# Substitutions in a minibinder against a putative pre-16S rRNA nuclease

The target was a putative pre-16S rRNA nuclease from Alphaproteobacteria.

Target sequence: MHIRNINEINNLIGRGQRVLGLDLGTKTIGLALSDVERIVATPYKSLSRKKFSLNAKELKVITKSENVGALIIGLPMNMDGSFGPAAQSIKDYSKKLAHEDFALISLWDERLSTVAVEKIMIQADLSRKRRSQIVDKLAATFILQGALDLMSTNNI

Starting binder sequence: DIAEKFKKLAIKLILKFIKKNGIKLSKSEMKEIFEQTDRWFDFFEENSDDDDDDDDDLDIYYDLVWLFFKNIIRFLRKLIRKKKR

Predicted starting complex, target first:
Amino acid sequence: MHIRNINEINNLIGRGQRVLGLDLGTKTIGLALSDVERIVATPYKSLSRKKFSLNAKELKVITKSENVGALIIGLPMNMDGSFGPAAQSIKDYSKKLAHEDFALISLWDERLSTVAVEKIMIQADLSRKRRSQIVDKLAATFILQGALDLMSTNNI
Amino acid sequence: DIAEKFKKLAIKLILKFIKKNGIKLSKSEMKEIFEQTDRWFDFFEENSDDDDDDDDDLDIYYDLVWLFFKNIIRFLRKLIRKKKR
């Protein structure tokens, strides 16, 4: 199995299947869940980062219980478009998940979501500590929402 | 408790908005709104860290509640658009 283009996802998963967003952190995996119409992202859970096989099992259970057809994994790219070590590690992790074959896997360029998040935080005049806390807590939700927005513009 | 009271108030406000705007939802669409509300309030409870006793934490929760309502309104508007097709 291979990583799917985000534009393929709506055509490949079933009607009423949800989409799960992943923020792969060093210590945690942040999760967000879409509604059954794939319109909005909602914060869902945070998993502790463990061995790949254990986290993959946890994700498999979630996809069955919530009827998830696809995972959208945030890909942190440098603003100049280059890949750092974190982005390469996430690509490697995502390939391993695709081979587990329990859901489709797609990557989401976090640059498409990051500017909107920073605008919200600047407009709210939040301290740097609070901006970091909110971003960390809602990262998966912002990743998934960005992906859902693109998917809806291509779903005619 | 206080979080449960806020959740009930939020649902009441959403229902008033639906009624005021003449929005008709199926039982499954209403269930989706309740599930989204539950997930957001579970998130609020998970992130109400007692060890971070700073008055500025209330400002963060106001921002999160605002994001929740924007999320619900966005969901409702797109549902209405889909139904009109």
């Amino acid at each position: 199995m291979h990583i799917r283009n985000i534009n393929e996802i709506n055509n490949l998963i079933g009607r009423g299947q949800r989409v799960l967003g992943l923020d792969l952190g060093t210590k945690t995996i942040g999760l967000a869940l879409s509604d059954v119409e794939r319109i909005v992202a909602t914060p869902y859970k945070s998993l502790s980062r463990k061995k790949f096989s254990l986290n993959a099992k946890e994700l498999k259970v979630i996809t069955k219980s919530e009827n998830v057809g696809a995972l959208i994994i945030g890909l942190p790219m440098n603003m100049d478009g280059s890949f750092g070590p974190a982005a390469q590690s996430i690509k490697d992790y995502s390939k391993k998940l695709a081979h587990e074959d329990f859901a489709l896997i797609s990557l989401w360029d976090e640059r498409l979501s990051t500017v909107a998040v920073e605008k919200i935080m600047i407009q709210a005049d939040l301290s740097r500590k609070r901006r970091s806390q909110i971003v960390d807590k809602l990262a998966a939700t912002f990743i998934l929402q960005g992906a859902l927005d693109l998917m809806s513009t291509n779903n005619i | 408790d206080i979080a449960e009271k806020f959740k009930k108030l939020a649902i009441k406000l959403i229902l008033k908005f639906i009624k005021k705007n003449g929005i008709k939802l199926s039982k499954s669409e209403m269930k989706e709104i309740f599930e989204q509300t539950d997930r957001w309030f579970d998130f609020f409870e998970e992130n109400s860290d007692d060890d971070d006793d700073d008055d500025d934490d209330l400002d963060i929760y106001y921002d999160l509640v605002w994001l929740f309502f924007k999320n619900i309104i966005r969901f409702l508007r797109k549902l209405i658009r889909k139904k009109k097709r």

All structures and binding outcomes described here were predicted by computation, and none was measured.

## Binder helix 2 and the adjoining loop

Trial 1 made the substitution E46D in helix 2, where E46 had no stable contact with the target. The modelled variant appeared to be a much weaker binder and was discarded. It could not be docked with confidence. The contacts did not explain this, although aspartate generally suits a helix less well than glutamate.

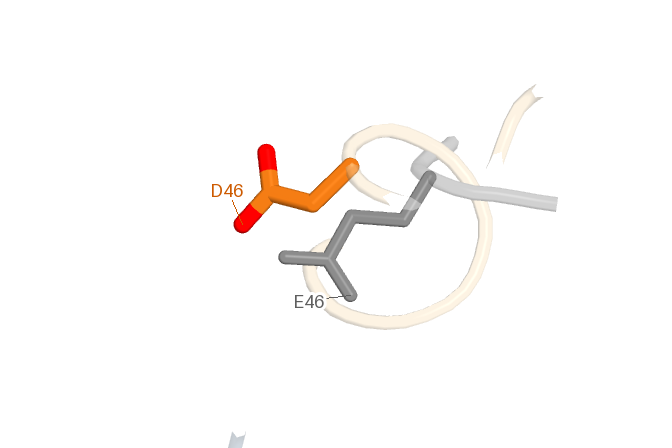
E46D, with no target residue near enough to draw; close-ups show the old side chain in gray, the new one in orange and target residues in blue. Dashes in these pictures mark polar contacts in a single prediction; the text goes by what most predictions agree on, which may be fewer bonds.

Trial 2 introduced S48F at a loop serine that made no lasting target contact. The substitution was expected to strengthen the complex, and the variant became the working design. F48 packed against target I134, and binder E32 gained contact with target V36. The aromatic ring probably covered hydrophobic surface that serine could not reach.

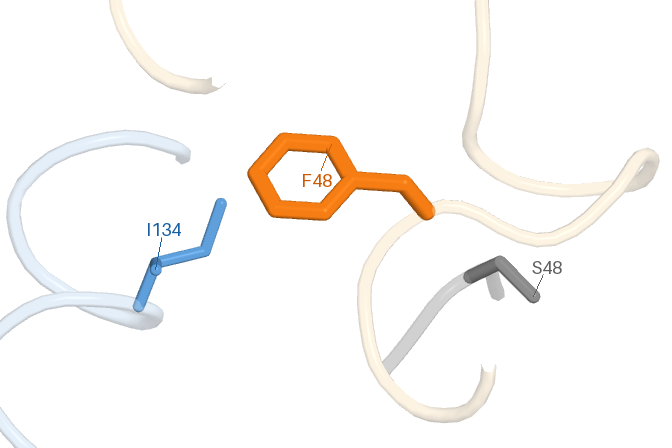
S48F beside target I134.

Trial 3 tested E32F. E32 formed a salt bridge with target R18 and lay against target D35 and V36, despite sharing the charge of D35. The substitution was predicted to be a large setback and was dropped. No reliable binding arrangement emerged, suggesting that a bulky, uncharged ring could not replace the pairing with R18.

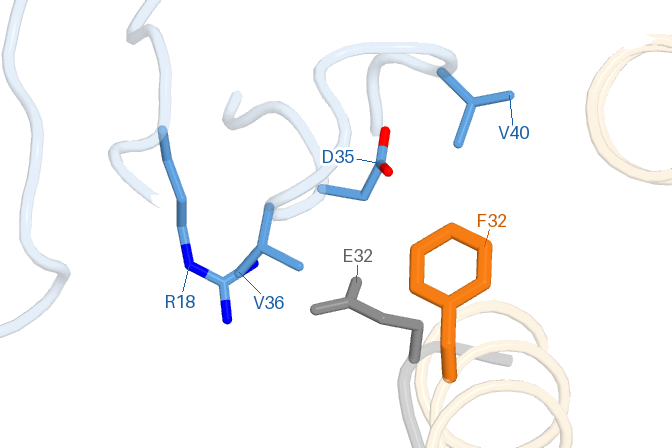
E32F with target R18, D35, V36 and V40.

Trial 4 combined E32D+I60V, shortening both the partner of target R18 and a helix 3 residue that rested on target R131 and I134. On this prediction, the pair would weaken binding, so it was not kept. D32 lost R18 and V36 but stayed near the negative D35, while V60 touched target L126 instead of its former partners. Insufficient reach at either position could have been responsible.

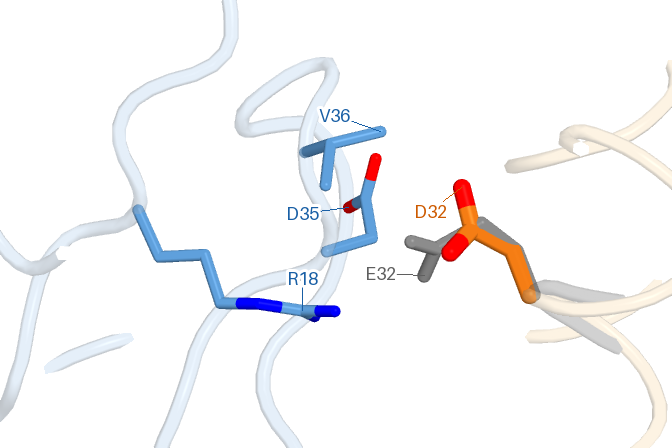
E32D with target R18, D35 and V36.

## Binder helix 3 and neighbouring sites

Trial 5 tested I60L+K82R. I60 lay against target R131 and I134, while K82 formed a salt bridge and a backbone hydrogen bond with target E37. The resulting binder was predicted to bind more tightly and became the working design. Both positions kept their contacts, with L60 adding target V135 and R82 adding target I39. Binder D59 also paired with target R131, and binder L64 reached target I120. Fuller packing was a plausible cause, but neither substitution was tested alone.

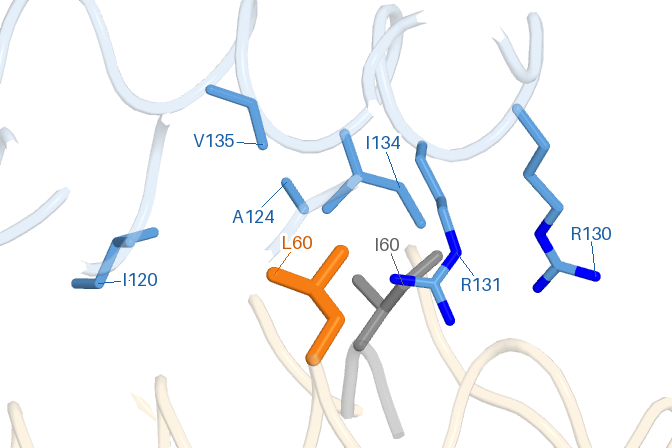
I60L among target I120, A124, R130, R131, I134 and V135.

Trial 6 made F48R+R74S+K78E. F48 covered target I134, R74 touched target V40 and formed a salt bridge with target D149, and K78 rested on target I39. In the model, the variant seemed a far weaker binder and was rejected. The binder shifted on the target, and neither R48 nor S74 held a stable contact, although E78 still touched I39. Lost hydrophobic cover and the missing salt bridge may both have contributed.

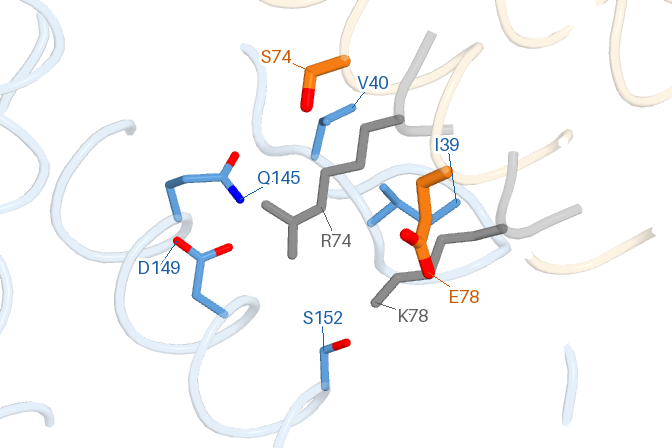
R74S and K78E with target I39, V40, Q145, D149 and S152.

Trial 7 introduced F48M+K70L, replacing the ring on target I134 and a lysine with no persistent target contact. The pair was expected to weaken the complex and was set aside. Neither new side chain engaged the target steadily. Binder F43 and N47 also left I134, although binder L64 reached it. The flexible methionine may have anchored this patch poorly, but an effect of K70L could not be excluded.

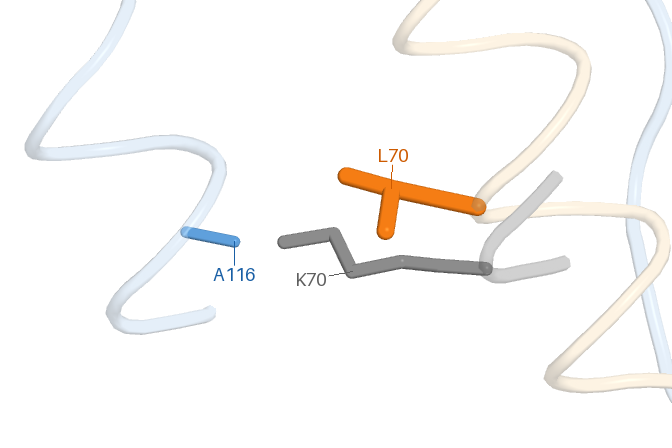
K70L near target A116.

Trial 8 combined E32I+R39L+F75E. E32 paired with target R18, R39 paired with target E66 and touched target T42, and F75 lay across target D35, I39 and V40. Computationally, this was a severe setback, and the working design was retained. The variant had no dependable placement on the target. Two salt-bridging side chains had been removed and a negative charge introduced near D35, any of which could have disrupted the interface.

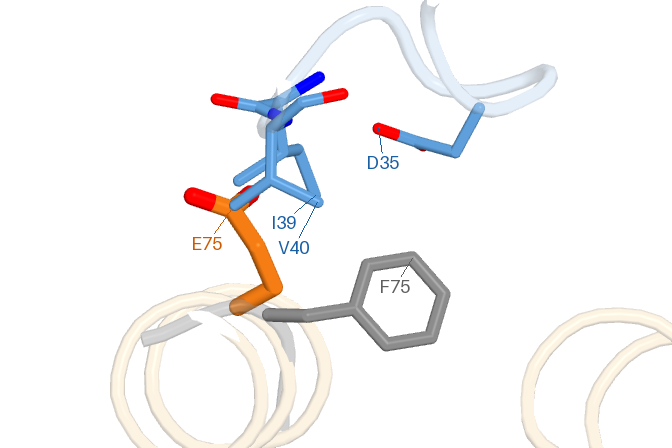
F75E with target D35, I39 and V40, the variant being overlaid on the working design's pose.

## The target loop around I39 and V40

Trial 9 tested F75Y at the binder ring that contacted target D35, I39 and V40. On this prediction, binding would be about the same, and F75 was kept. Y75 touched the same residues, suggesting that the ring supplied the useful packing and the hydroxyl added little.

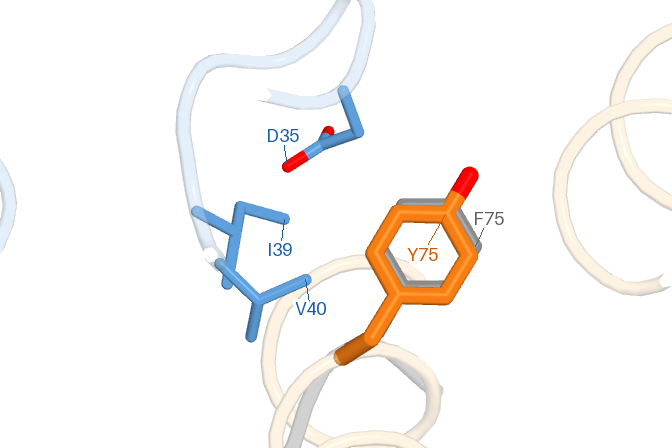
F75Y against target D35, I39 and V40.

Trial 10 made R74V+L79H. R74 contacted target V40 and paired with target D149, while L79 lay against target E37. The binder was then predicted to bind far less tightly, and both substitutions were discarded. V74 touched target I39 but lost its predecessor's contacts, and H79 only grazed E37. As in trial 6, removal of the D149 salt bridge was a likely contributor, though it was again not isolated.

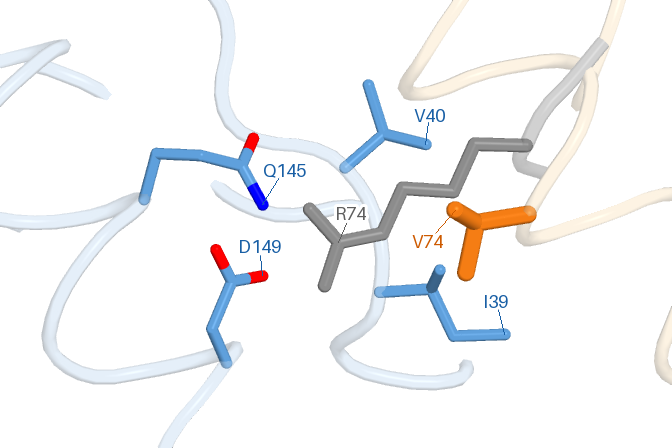
R74V with target I39, V40, Q145 and D149.

Trial 11 introduced N71M at a residue then making only marginal contact with target V40 and A41. The modelled variant seemed about equal as a binder and was not adopted. M71 packed against target V40 and Q145, but binder D57 lost its salt bridge with target R131, and binder L64 left target I120. These gains and losses may have cancelled.

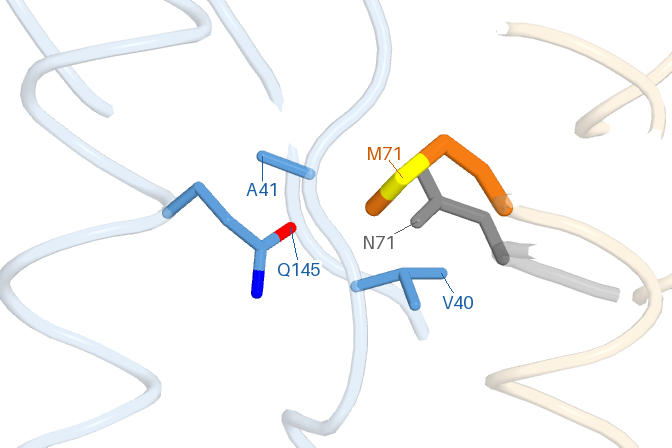
N71M with target V40, A41 and Q145.

Trial 12 tested F75R+R82P. F75 covered target D35, I39 and V40, while R82 bonded to target E37 and touched I39. The pair was expected to weaken the complex greatly and was rejected. R75 gained a salt bridge with D35 but lost V40, and P82 made no lasting contact. Proline lacks arginine's charge and can distort a helix, so the new salt bridge probably could not offset the combined losses.

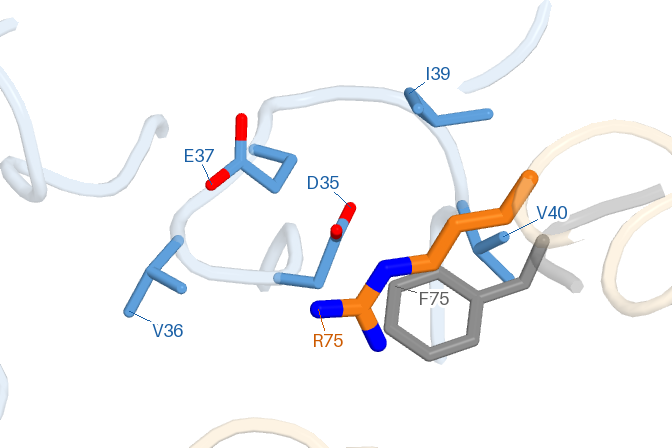
F75R with target D35, V36, E37, I39 and V40.

## The target's helical face and adjacent strands

Trial 13 combined D1G+N47H+D56K. D1 had no stable target contact, N47 touched target I134 and hydrogen-bonded to target K137, and D56 had a salt bridge with target R128 and a backbone hydrogen bond with target R131. The combination was a likely improvement in the prediction and became the working design. G1 remained unengaged, H47 kept the contacts of N47, and K56 only brushed target L126. Elsewhere, binder E46 paired with K137 and binder L60 settled against target Q123 and A124, while binder W40 left target L138. This rearrangement may have helped, but no single substitution could be credited.

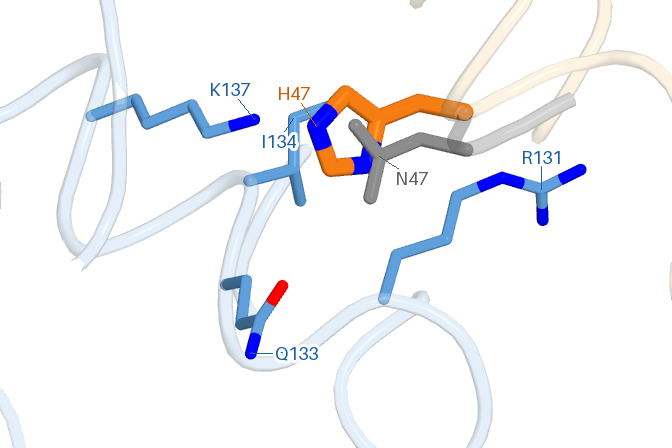
N47H with target R131, Q133, I134 and K137.

Trial 14 made R39F at an arginine that paired with target E66 while lying near the like-charged target R18. On this prediction, binding would be much weaker, so R39 was retained. F39 packed against target L33, T42 and Y44 but could form no salt bridge. The pairing with E66 apparently mattered more than the added packing or the relief of repulsion.

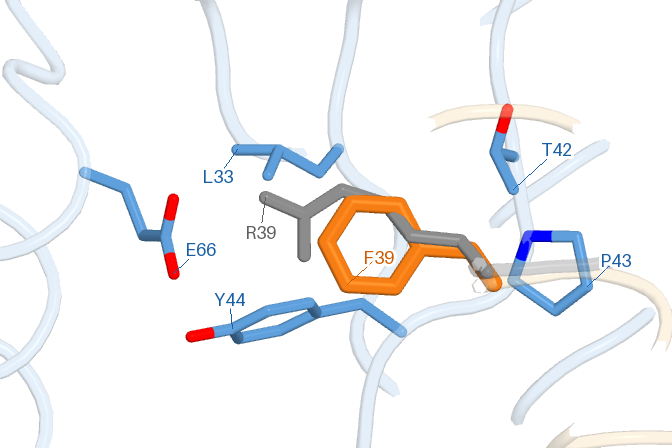
R39F with target L33, T42, P43, Y44 and E66.

Trial 15 repeated E46D, now with E46 forming a salt bridge to target K137. The binder was predicted to hold the target far less tightly, and the substitution was dropped. D46 made no stable contact, and binder H47 lost its hydrogen bond to K137. Shorter reach could explain the broken salt bridge, but not trial 1, where none existed. A less stable helix would fit both results.

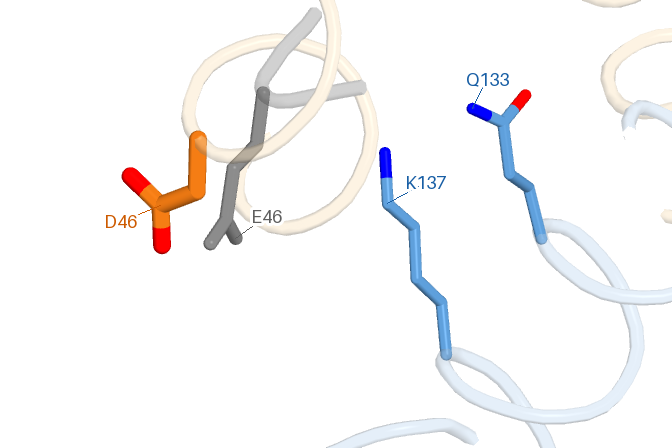
E46D with target Q133 and K137.

Trial 16 tested L67V+F75Y. L67 packed against target F142, and F75 contacted target D35, E37, I39 and V40. The modelled variant appeared to be a weaker binder and was not kept. V67 barely reached target I120 and F142, while Y75 lost only E37. Because F75Y alone had been neutral, the shorter valine was the likelier cause, although that comparison involved an earlier working design.

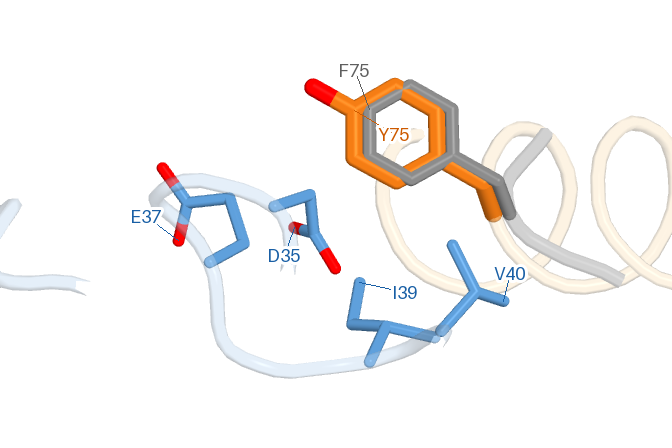
F75Y with target D35, E37, I39 and V40.

## The complex and the target's preferences

The best design came from trial 13 and carried D1G+N47H+S48F+D56K+I60L+K82R. It was predicted to bind far better than the starting design, with a confidently modelled interface.

Final binder sequence: GIAEKFKKLAIKLILKFIKKNGIKLSKSEMKEIFEQTDRWFDFFEEHFDDDDDDDKDLDLYYDLVWLFFKNIIRFLRKLIRRKKR

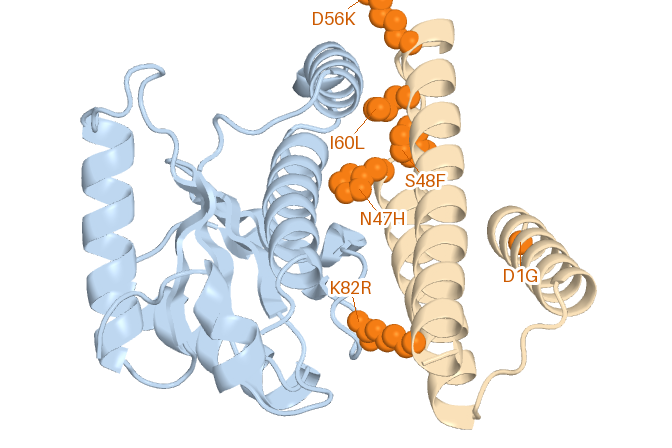
The whole final complex, with the target in pale blue, the binder in pale orange and side chains that differ from the start as orange spheres.

The predictions favored long, charged side chains facing the target's charged residues. Single substitutions supported glutamate at binder positions 32 and 46, facing target R18 and K137, and arginine at 39, facing target E66. Combined substitutions gave less direct support to arginine at 74 and 82, facing target D149 and E37.

They also favored substantial nonpolar side chains on the target's hydrophobic patches. Phenylalanine at binder position 48, on target I134, was the only improvement isolated. An aromatic ring suited position 75, over target I39 and V40, and leucine appeared suitable at 60, near target Q123 and A124, and at 67, on target F142. Binder W40, F43 and L64 packed around target P43 and L138 but were never varied.

The predictions argued against replacing salt-bridging residues with hydrophobic ones and against aspartate at position 46. With less certainty, they also disfavored shorter side chains at 32, 60, 67 and 74, charged ones at 48 and 75, and proline at 82.